Researcher: This site on a hydrogenase maturation protease from Thermoprotei is mostly loops, with greasy side chains lying among acidic ones. A helical minibinder has to cover the former without burying the latter unpartnered.

The target sequence is: MSSKIIGVGNTLFGDDGVGFYYAYALRECSKSSVPIVSVETLDYSSLELIEGASNVVFIDAGNPGRLSEPRLFLFEKEELEGIIGNSGVSAVDPHDLSPLQLVYIGYSLGSFGGKAFFLVIPSFRIDIGFGLSRETAEKVFGSLVLLESLVRGLGETLIVDKECFSRKINEKVVYDSSP

The starting binder is: MKSFEEFLEELKNSEAYKELVEAVKKAPEEEAIEIFRGFSKFVFRARPNMTPDEKRKILKMLEKVKEERNQ

Folding the sequences together gives this model.
């Protein structure tokens, strides 16, 4: 059984970078039996990240205003194929994929047949700029229990040094955001 | 392999950059943000594994385009 954690986030756009920062902080501050990678973007070459995995856990920003609290979604192959279907794939940009689209393509090509989990972190400010809003950073902290419980439920180990993690995330909070 | 400074100069002279500048001038704020995000993804693909200092230079380029859009 192989599992992976994939943090996705565009670090040039404020809270849109949260998945990247989350995964980076996990790599620095945890003992993990699962690989943890951080990326800014997904495209067709990103299929290599999920190929053959039994479980993938994406960490990604939610659209502003859609969520007030972190949420964990599970999409098994049958559910995702029912939701997306083949009739809508013409809108897929192969150079700019969402995690959901990447998983759908993996199922469609037969290169991925596992479970896909999506830990979605609320975002509050998406604009040109490095760093996280204080609000998003607090949602990251609140989400750790979801991630730890999920990883344990998959039969894997994730032991997070909470002080290290808090420090690494707080380093990304923008104090002087001049506007 | 070309240097980051060479890459940045080529990027500033690229068709993609010219298209960015023109497109964000015409777009309302909400759409402009998505155009900037799309361009940034192109940059990440064209130059993977940028250092923090290299990303900072890309950020300043985007900030200039945004400021000029508002003028």
């Amino acid at each position: 059984m192989s599992s992976k954690i994939i943090g996705v986030g565009n670090t040039l756009f404020g809270d849109d970078g949260v998945g990247f920062y989350y995964a980076y902080a996990l790599r620095e501050c945890s003992k993990s039996s699962v690989p943890i990678v951080s990326v800014e973007t997904l495209d067709y070459s990103s299929l290599e990240l999920i190929e053959g995995a039994s479980n993938v856990v994406f960490i990604d920003a939610g659209n502003p205003g859609r969520l007030s609290e972190p949420r964990l979604f599970l999409f098994e192959k049958e559910e995702l194929e029912g939701i997306i279907g083949n009739s809508g794939v013409s809108a897929v940009d192969p150079h700019d994929l969402s995690p959901l689209q990447l998983v759908y393509i993996g199922y469609s090509l037969g290169s991925f047949g596992g479970k896909a989990f999506f830990l979605v972190i609320p975002s509050f400010r998406i604009d040109i700029g490095f760093g996280l809003s204080r609000e998003t950073a607090e949602k990251v902290f609140g989400s750790l229990v979801l991630l730890e419980s999920l990883v344990r439920g998959l039969g894997e180990t994730l032991i997070v040094d909470k002080e290290c993690f808090s420090r690494k995330i707080n380093e990304k909070v923008v104090y002087d955001s001049s506007p | 392999m070309k240097s980051f400074e060479e890459f940045l100069e080529e990027l500033k002279n690229s068709e993609a950059y010219k298209e960015l500048v023109e497109a964000v001038k015409k777009a309302p704020e909400e759409e402009a943000i998505e155009i900037f995000r799309g361009f940034s993804k192109f940059v990440f693909r064209a130059r993977p594994n940028m250092t923090p200092d290299e990303k900072r230079k890309i950020l300043k380029m985007l900030e200039k385009v945004k400021e000029e859009r508002n003028q």

Modeller: All structures and binding changes here come from computation, not measurement. The binder docks through its third and fourth helices. Phe36, Phe44, Leu59 and Leu62 meet a nonpolar patch formed by target Leu12, Phe13, Ile128 and Phe130, while basic residues pair with nearby carboxylates.

Researcher: Taking that as the working design, what do Arg37Ala and Arg45Asn do to it?

Modeller: They are predicted to impair binding. Ala37 still touches target Phe13 but loses the salt bridge to Asp16. Asn45 keeps the hydrogen bond to the backbone of target His95 but not the packing against it. Either loss could matter, and neither substitution is kept.

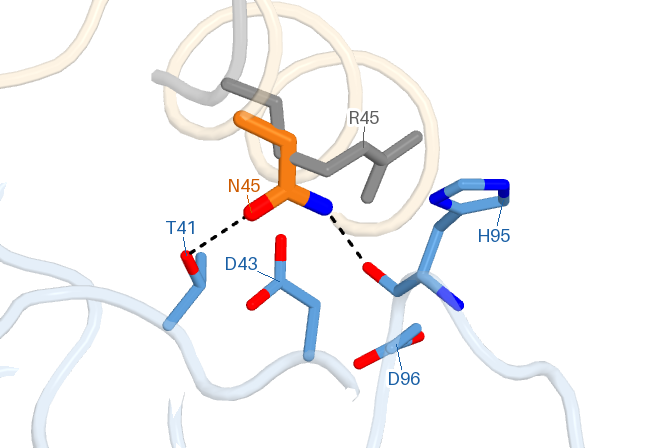
Arg45Asn near target His95 and Asp96, with the old side chain gray, the new one orange and target residues blue. Only one of the repeated predictions is pictured each time, with dashes for its possible hydrogen bonds; the text follows the consensus of the predictions, so the two can differ.

Researcher: What about Arg37Val with Arg56Tyr?

Modeller: Predicted binding is essentially unchanged, so the working design stays. Val37 also gives up the bridge to target Asp16, while Tyr56 takes over arginine's contact with Phe130. Binder Ile33 settles against target Phe13 and Asp127. The bridge seems dispensable, or its loss is offset.

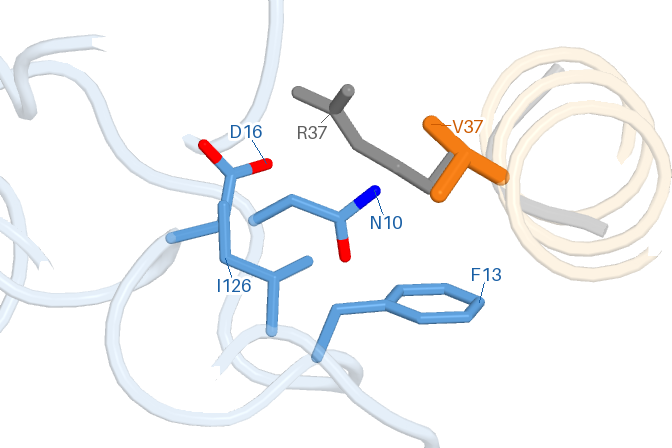
Arg37Val beside target Phe13 and Asp16.

Researcher: And Phe42Arg with Phe44Ser?

Modeller: This mutant is expected to reduce affinity sharply and is dropped. Ser44 hydrogen-bonds to target Glu40, but the ring's coverage of Leu12, Glu40 and Thr41 is gone. Position 42 has no lasting target contact either way, so any effect there is probably indirect, perhaps through the binder's fold.

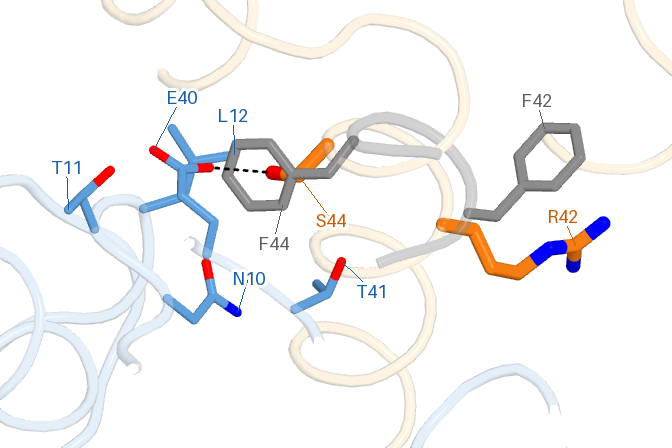
Phe44Ser and Phe42Arg, with target Leu12, Glu40 and Thr41.

Researcher: How does Phe44His fare alongside Lys66His?

Modeller: The pair is predicted to impair binding severely and is set aside. His44 retains the ring's contacts and adds a hydrogen bond to target Asn10. His66 still touches target Ile128 but loses the salt bridge to Asp127, as suits a mostly uncharged side chain. Binder Leu62 also leaves target Phe13. The new bond evidently cannot compensate.

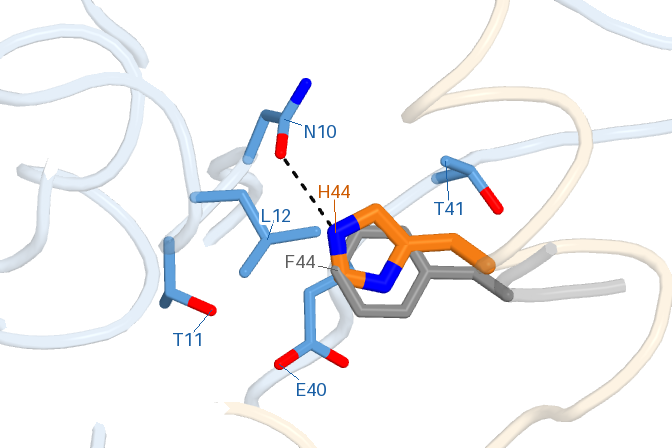
Phe44His among target Asn10, Leu12, Glu40 and Thr41.

Researcher: What happens with Ser40Val and Glu63Gln?

Modeller: Expected affinity falls steeply, and both are discarded. Val40 trades a hydrogen bond to target Asn10 for nonpolar contact with Leu12 and Phe13, and binder Leu62 again loses Phe13. Position 63 only grazes target Ile128 before and after, so I suspect the lost hydroxyl or valine's branching.

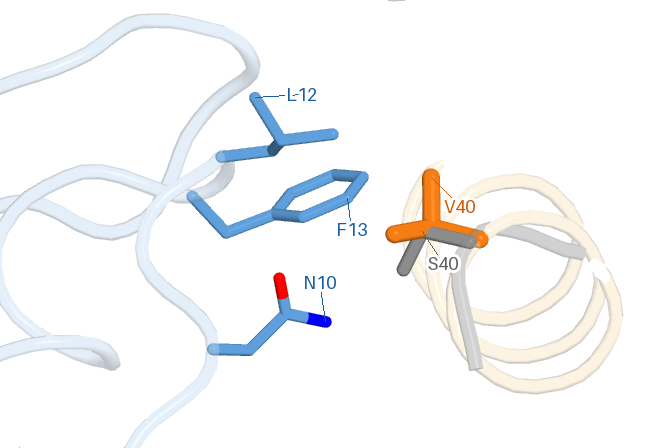
Ser40Val beside target Asn10, Leu12 and Phe13.

Researcher: And Ile33Tyr with Arg56Ile?

Modeller: They are predicted to impair binding greatly, so the working design stands. Tyr33 rests on target Phe13 and Ile126, which isoleucine only brushed, and Ile56 maintains contact with Phe130. These contacts don't explain the decline.

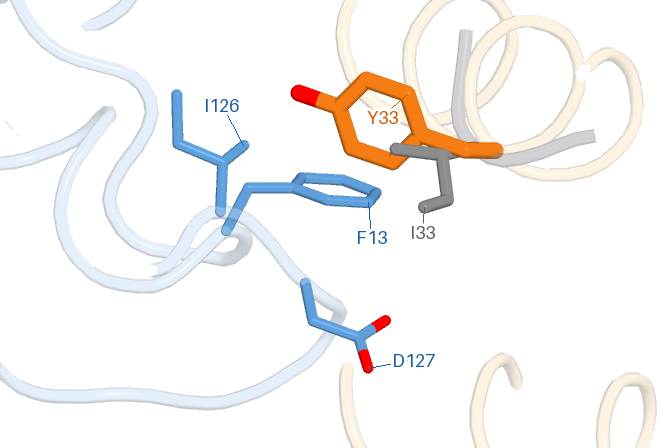
Ile33Tyr near target Phe13, Ile126 and Asp127.

Researcher: What comes of Leu59Ile with Glu63Lys?

Modeller: This mutant is predicted to improve binding and becomes the working design. Ile59 holds target Leu12, Gly129 and Phe130 but releases Ile128, which Lys63 now covers. Binder Lys55 gains a hydrogen bond to target Thr11 and contact with Leu12. A positive charge may suit this acidic surface, though the two substitutions can't be separated.

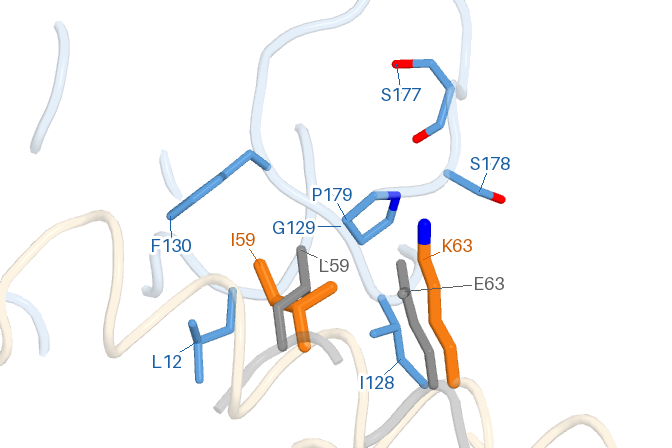
Leu59Ile and Glu63Lys, with target Leu12, Ile128, Gly129 and Phe130.

Researcher: Suppose Ile33Pro comes with the reversal Ile59Leu?

Modeller: That is expected to reduce affinity greatly and is not adopted. Leu59 regains target Ile128, but Pro33 all but loses the contact with Phe13 that Ile33 makes in the working design. Proline also lacks a backbone NH and may disturb helix 3, although the reversal could contribute.

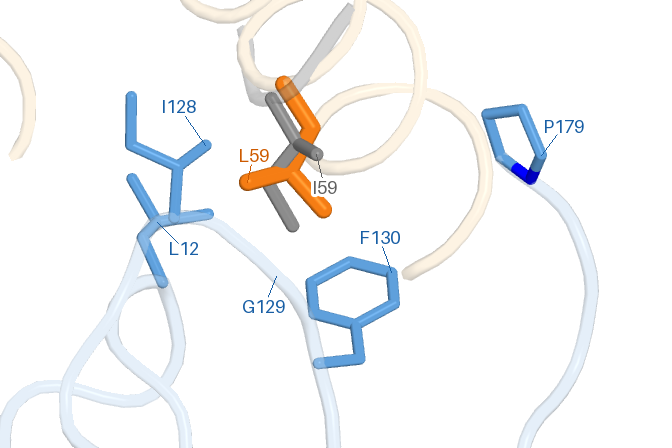
Ile59Leu against target Leu12, Ile128, Gly129 and Phe130.

Researcher: What about Phe44Ser with Lys63Arg?

Modeller: Together they are expected to enhance affinity, and both carry forward. Ser44 hardly reaches target Leu12, Glu40 and Thr41, but Arg63 adds a hydrogen bond to the backbone of Ile128 while still lying against it. Binder Ile59 picks up target Ile128, and Lys41 picks up Asn10. These gains may outweigh the missing ring, so serine alone need not explain the earlier drop with Phe42Arg.

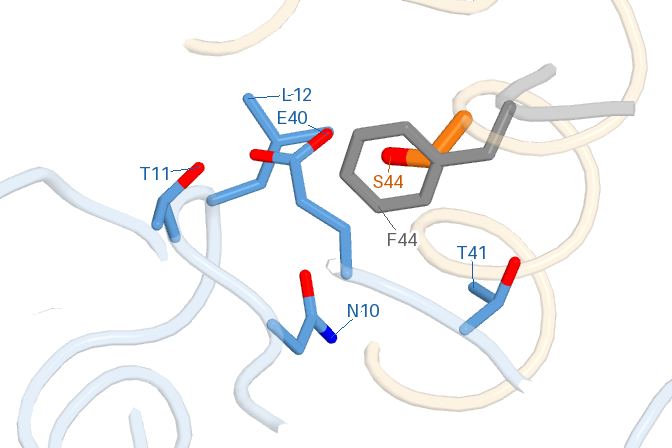
Phe44Ser facing target Leu12, Glu40 and Thr41.

Researcher: And Ser40Leu with Arg47Asn?

Modeller: They are predicted to impair binding heavily and are rejected. The complex can't be modelled reliably, so the new contacts are unknown. Ser40 sat against target Leu12 and hydrogen-bonded to Asn10, whereas loop residue Arg47 had no persistent contact. Leucine may simply be too bulky.

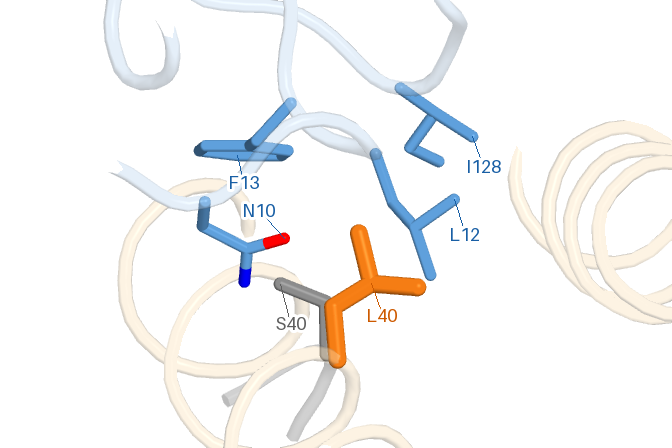
Ser40Leu with target Asn10, Leu12 and Phe13.

Researcher: How does Ser40Gly do with Arg63Gln?

Modeller: The mutant is expected to reduce affinity, so neither stays. Gly40 has no hydroxyl for target Asn10, and Gln63 touches Ile128 without bonding to its backbone. Two hydrogen bonds vanish together, and glycine may also loosen the helix.

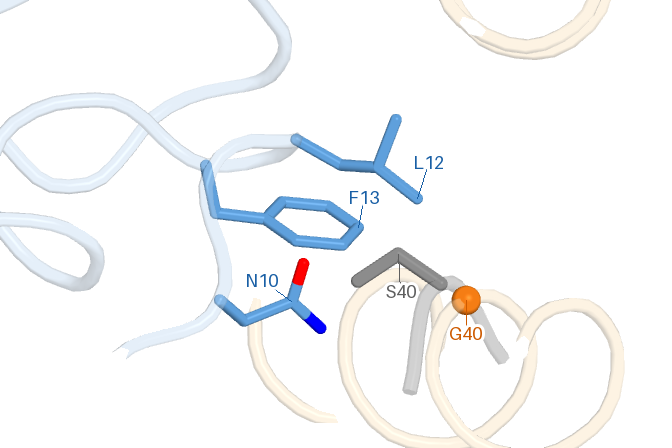
Ser40Gly near target Asn10, Leu12 and Phe13.

Researcher: What do Phe36Leu and Ser44Phe give?

Modeller: They are predicted to improve binding, making this the working design. The restored ring at 44 covers target Leu12, Glu40 and Thr41 again. Leu36 keeps target Phe13 and lets go of Ile128, while binder Ser40 and Leu62 now reach Phe13, despite some contacts lost nearby. The smaller leucine may let its neighbours close in, but the ring could equally account for the gain.

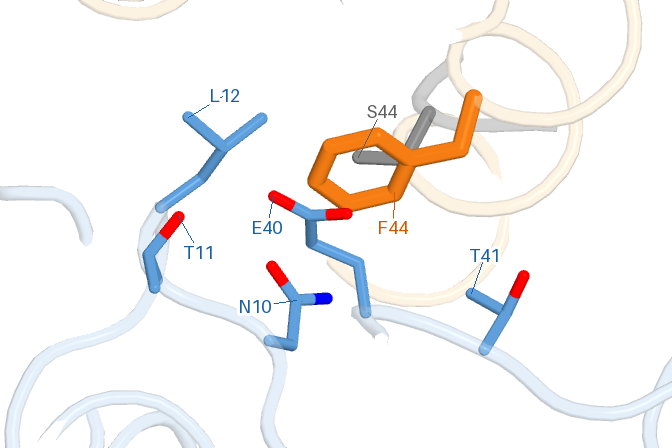
Ser44Phe against target Leu12, Glu40 and Thr41.

Researcher: And Leu36Phe with Lys41Ala?

Modeller: A large loss of affinity is expected, so the working design is retained. Phe36 recovers target Ile128, but Ala41 forfeits the salt bridge to Asp96 and the contact with Thr41. Binder Ile33 also slips off target Phe13. Since earlier working designs accommodate Phe36, the missing lysine is my likelier suspect.

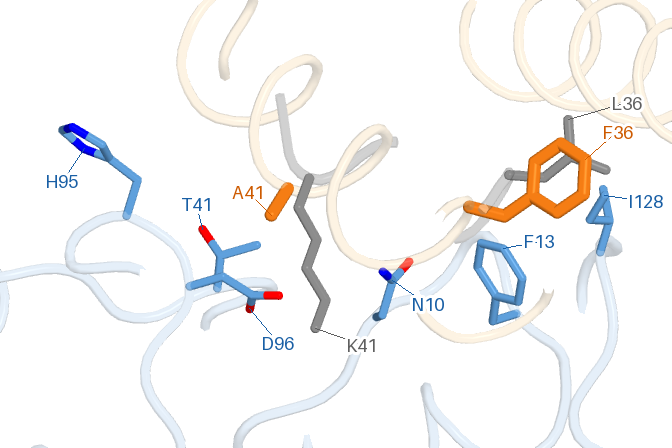
Lys41Ala and Leu36Phe, with target Phe13, Thr41, Asp96 and Ile128.

Researcher: What about Pro52Arg with Arg63Glu?

Modeller: Predicted affinity stays about level, and the mutant is not taken up. Glu63 remains against target Ile128 without the backbone hydrogen bond, while Arg52 lies on Phe130, which proline scarcely reached. The effects may cancel, or arginine at 63 may matter less than it seemed.

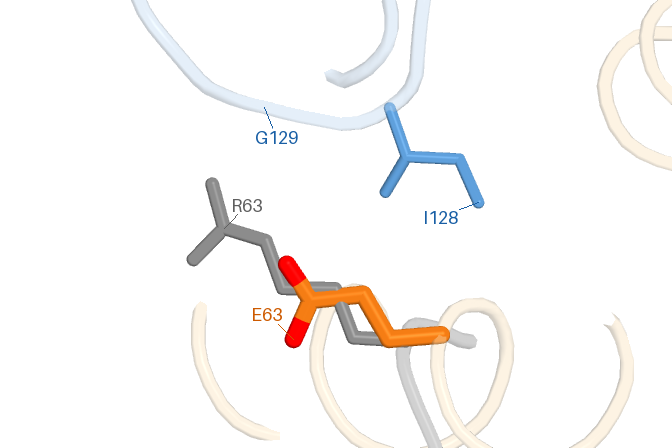
Arg63Glu beside target Ile128 and Gly129.

Researcher: How do Leu36Glu and Lys55Asn behave?

Modeller: They are predicted to impair binding drastically and are left out. Glu36 puts a carboxylate against the nonpolar ring of target Phe13. Asn55 still meets target Leu12 and Phe130 but loses the salt bridge to Glu40. Both plausibly hurt, and both make the binder more negative opposite an acidic site.

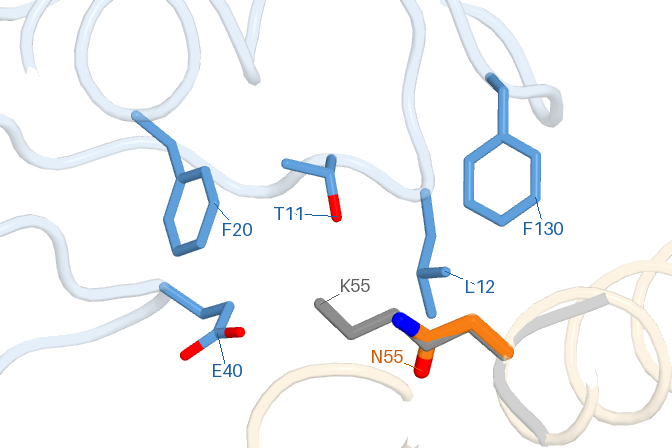
Lys55Asn near target Leu12, Glu40 and Phe130.

Researcher: And Arg37Lys with Ile59Val?

Modeller: Binding is predicted to hold roughly steady, and the working design is unchanged. Lys37 preserves the contact with target Phe13 and the bridge to Asp16. Val59 loses target Gly129 but keeps Leu12, Ile128 and Phe130. Both substitutions conserve the chemistry, which probably explains the tolerance.

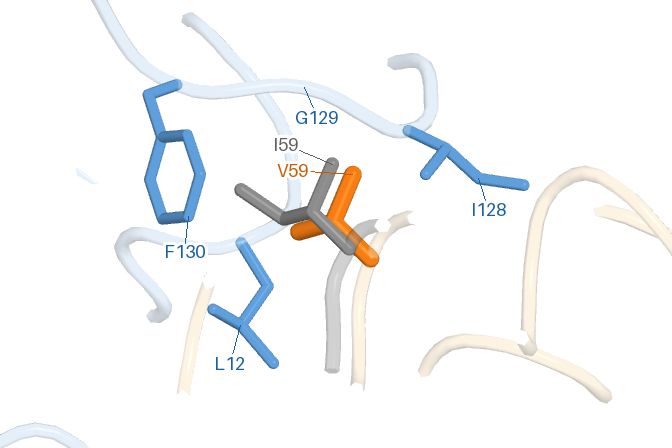
Ile59Val with target Leu12, Ile128, Gly129 and Phe130.

Researcher: Which design comes out best overall?

Modeller: The one differing from the start by Phe36Leu, Leu59Ile and Glu63Arg. It is expected to enhance affinity greatly over the starting binder, and its interface is modelled with confidence.

Its sequence is: MKSFEEFLEELKNSEAYKELVEAVKKAPEEEAIEILRGFSKFVFRARPNMTPDEKRKIIKMLRKVKEERNQ

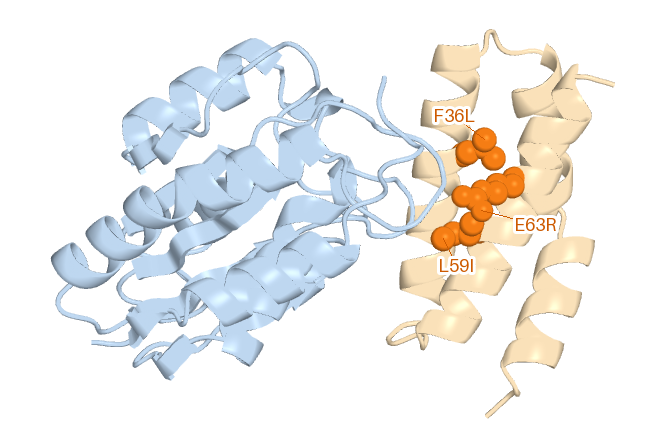
The final complex, with the target pale blue, the binder pale orange and side chains that differ from the start as orange spheres.

Researcher: So what does this target want from a binder?

Modeller: With the caution that every substitution comes paired, the predictions favor a nonpolar centre. Binder Ile33, Leu36 and Leu62 gather around target Phe13, isoleucine or valine at 59 spans Leu12, Ile128 and Phe130, and Phe44 covers Leu12, though that ring is not indispensable. Position 40 appears to need serine, small and able to hydrogen-bond to target Asn10.

Around that centre they favor long basic side chains: Lys41 for target Asp96, Lys55 for Glu40 and Lys66 for Asp127. Arg45 and Arg63 bond to the target backbone at His95 and Ile128, although 63, like 37, tolerates some replacements. They argue against bulk or glycine at 40, proline or tyrosine at 33, a carboxylate at 36, and removing those three lysines.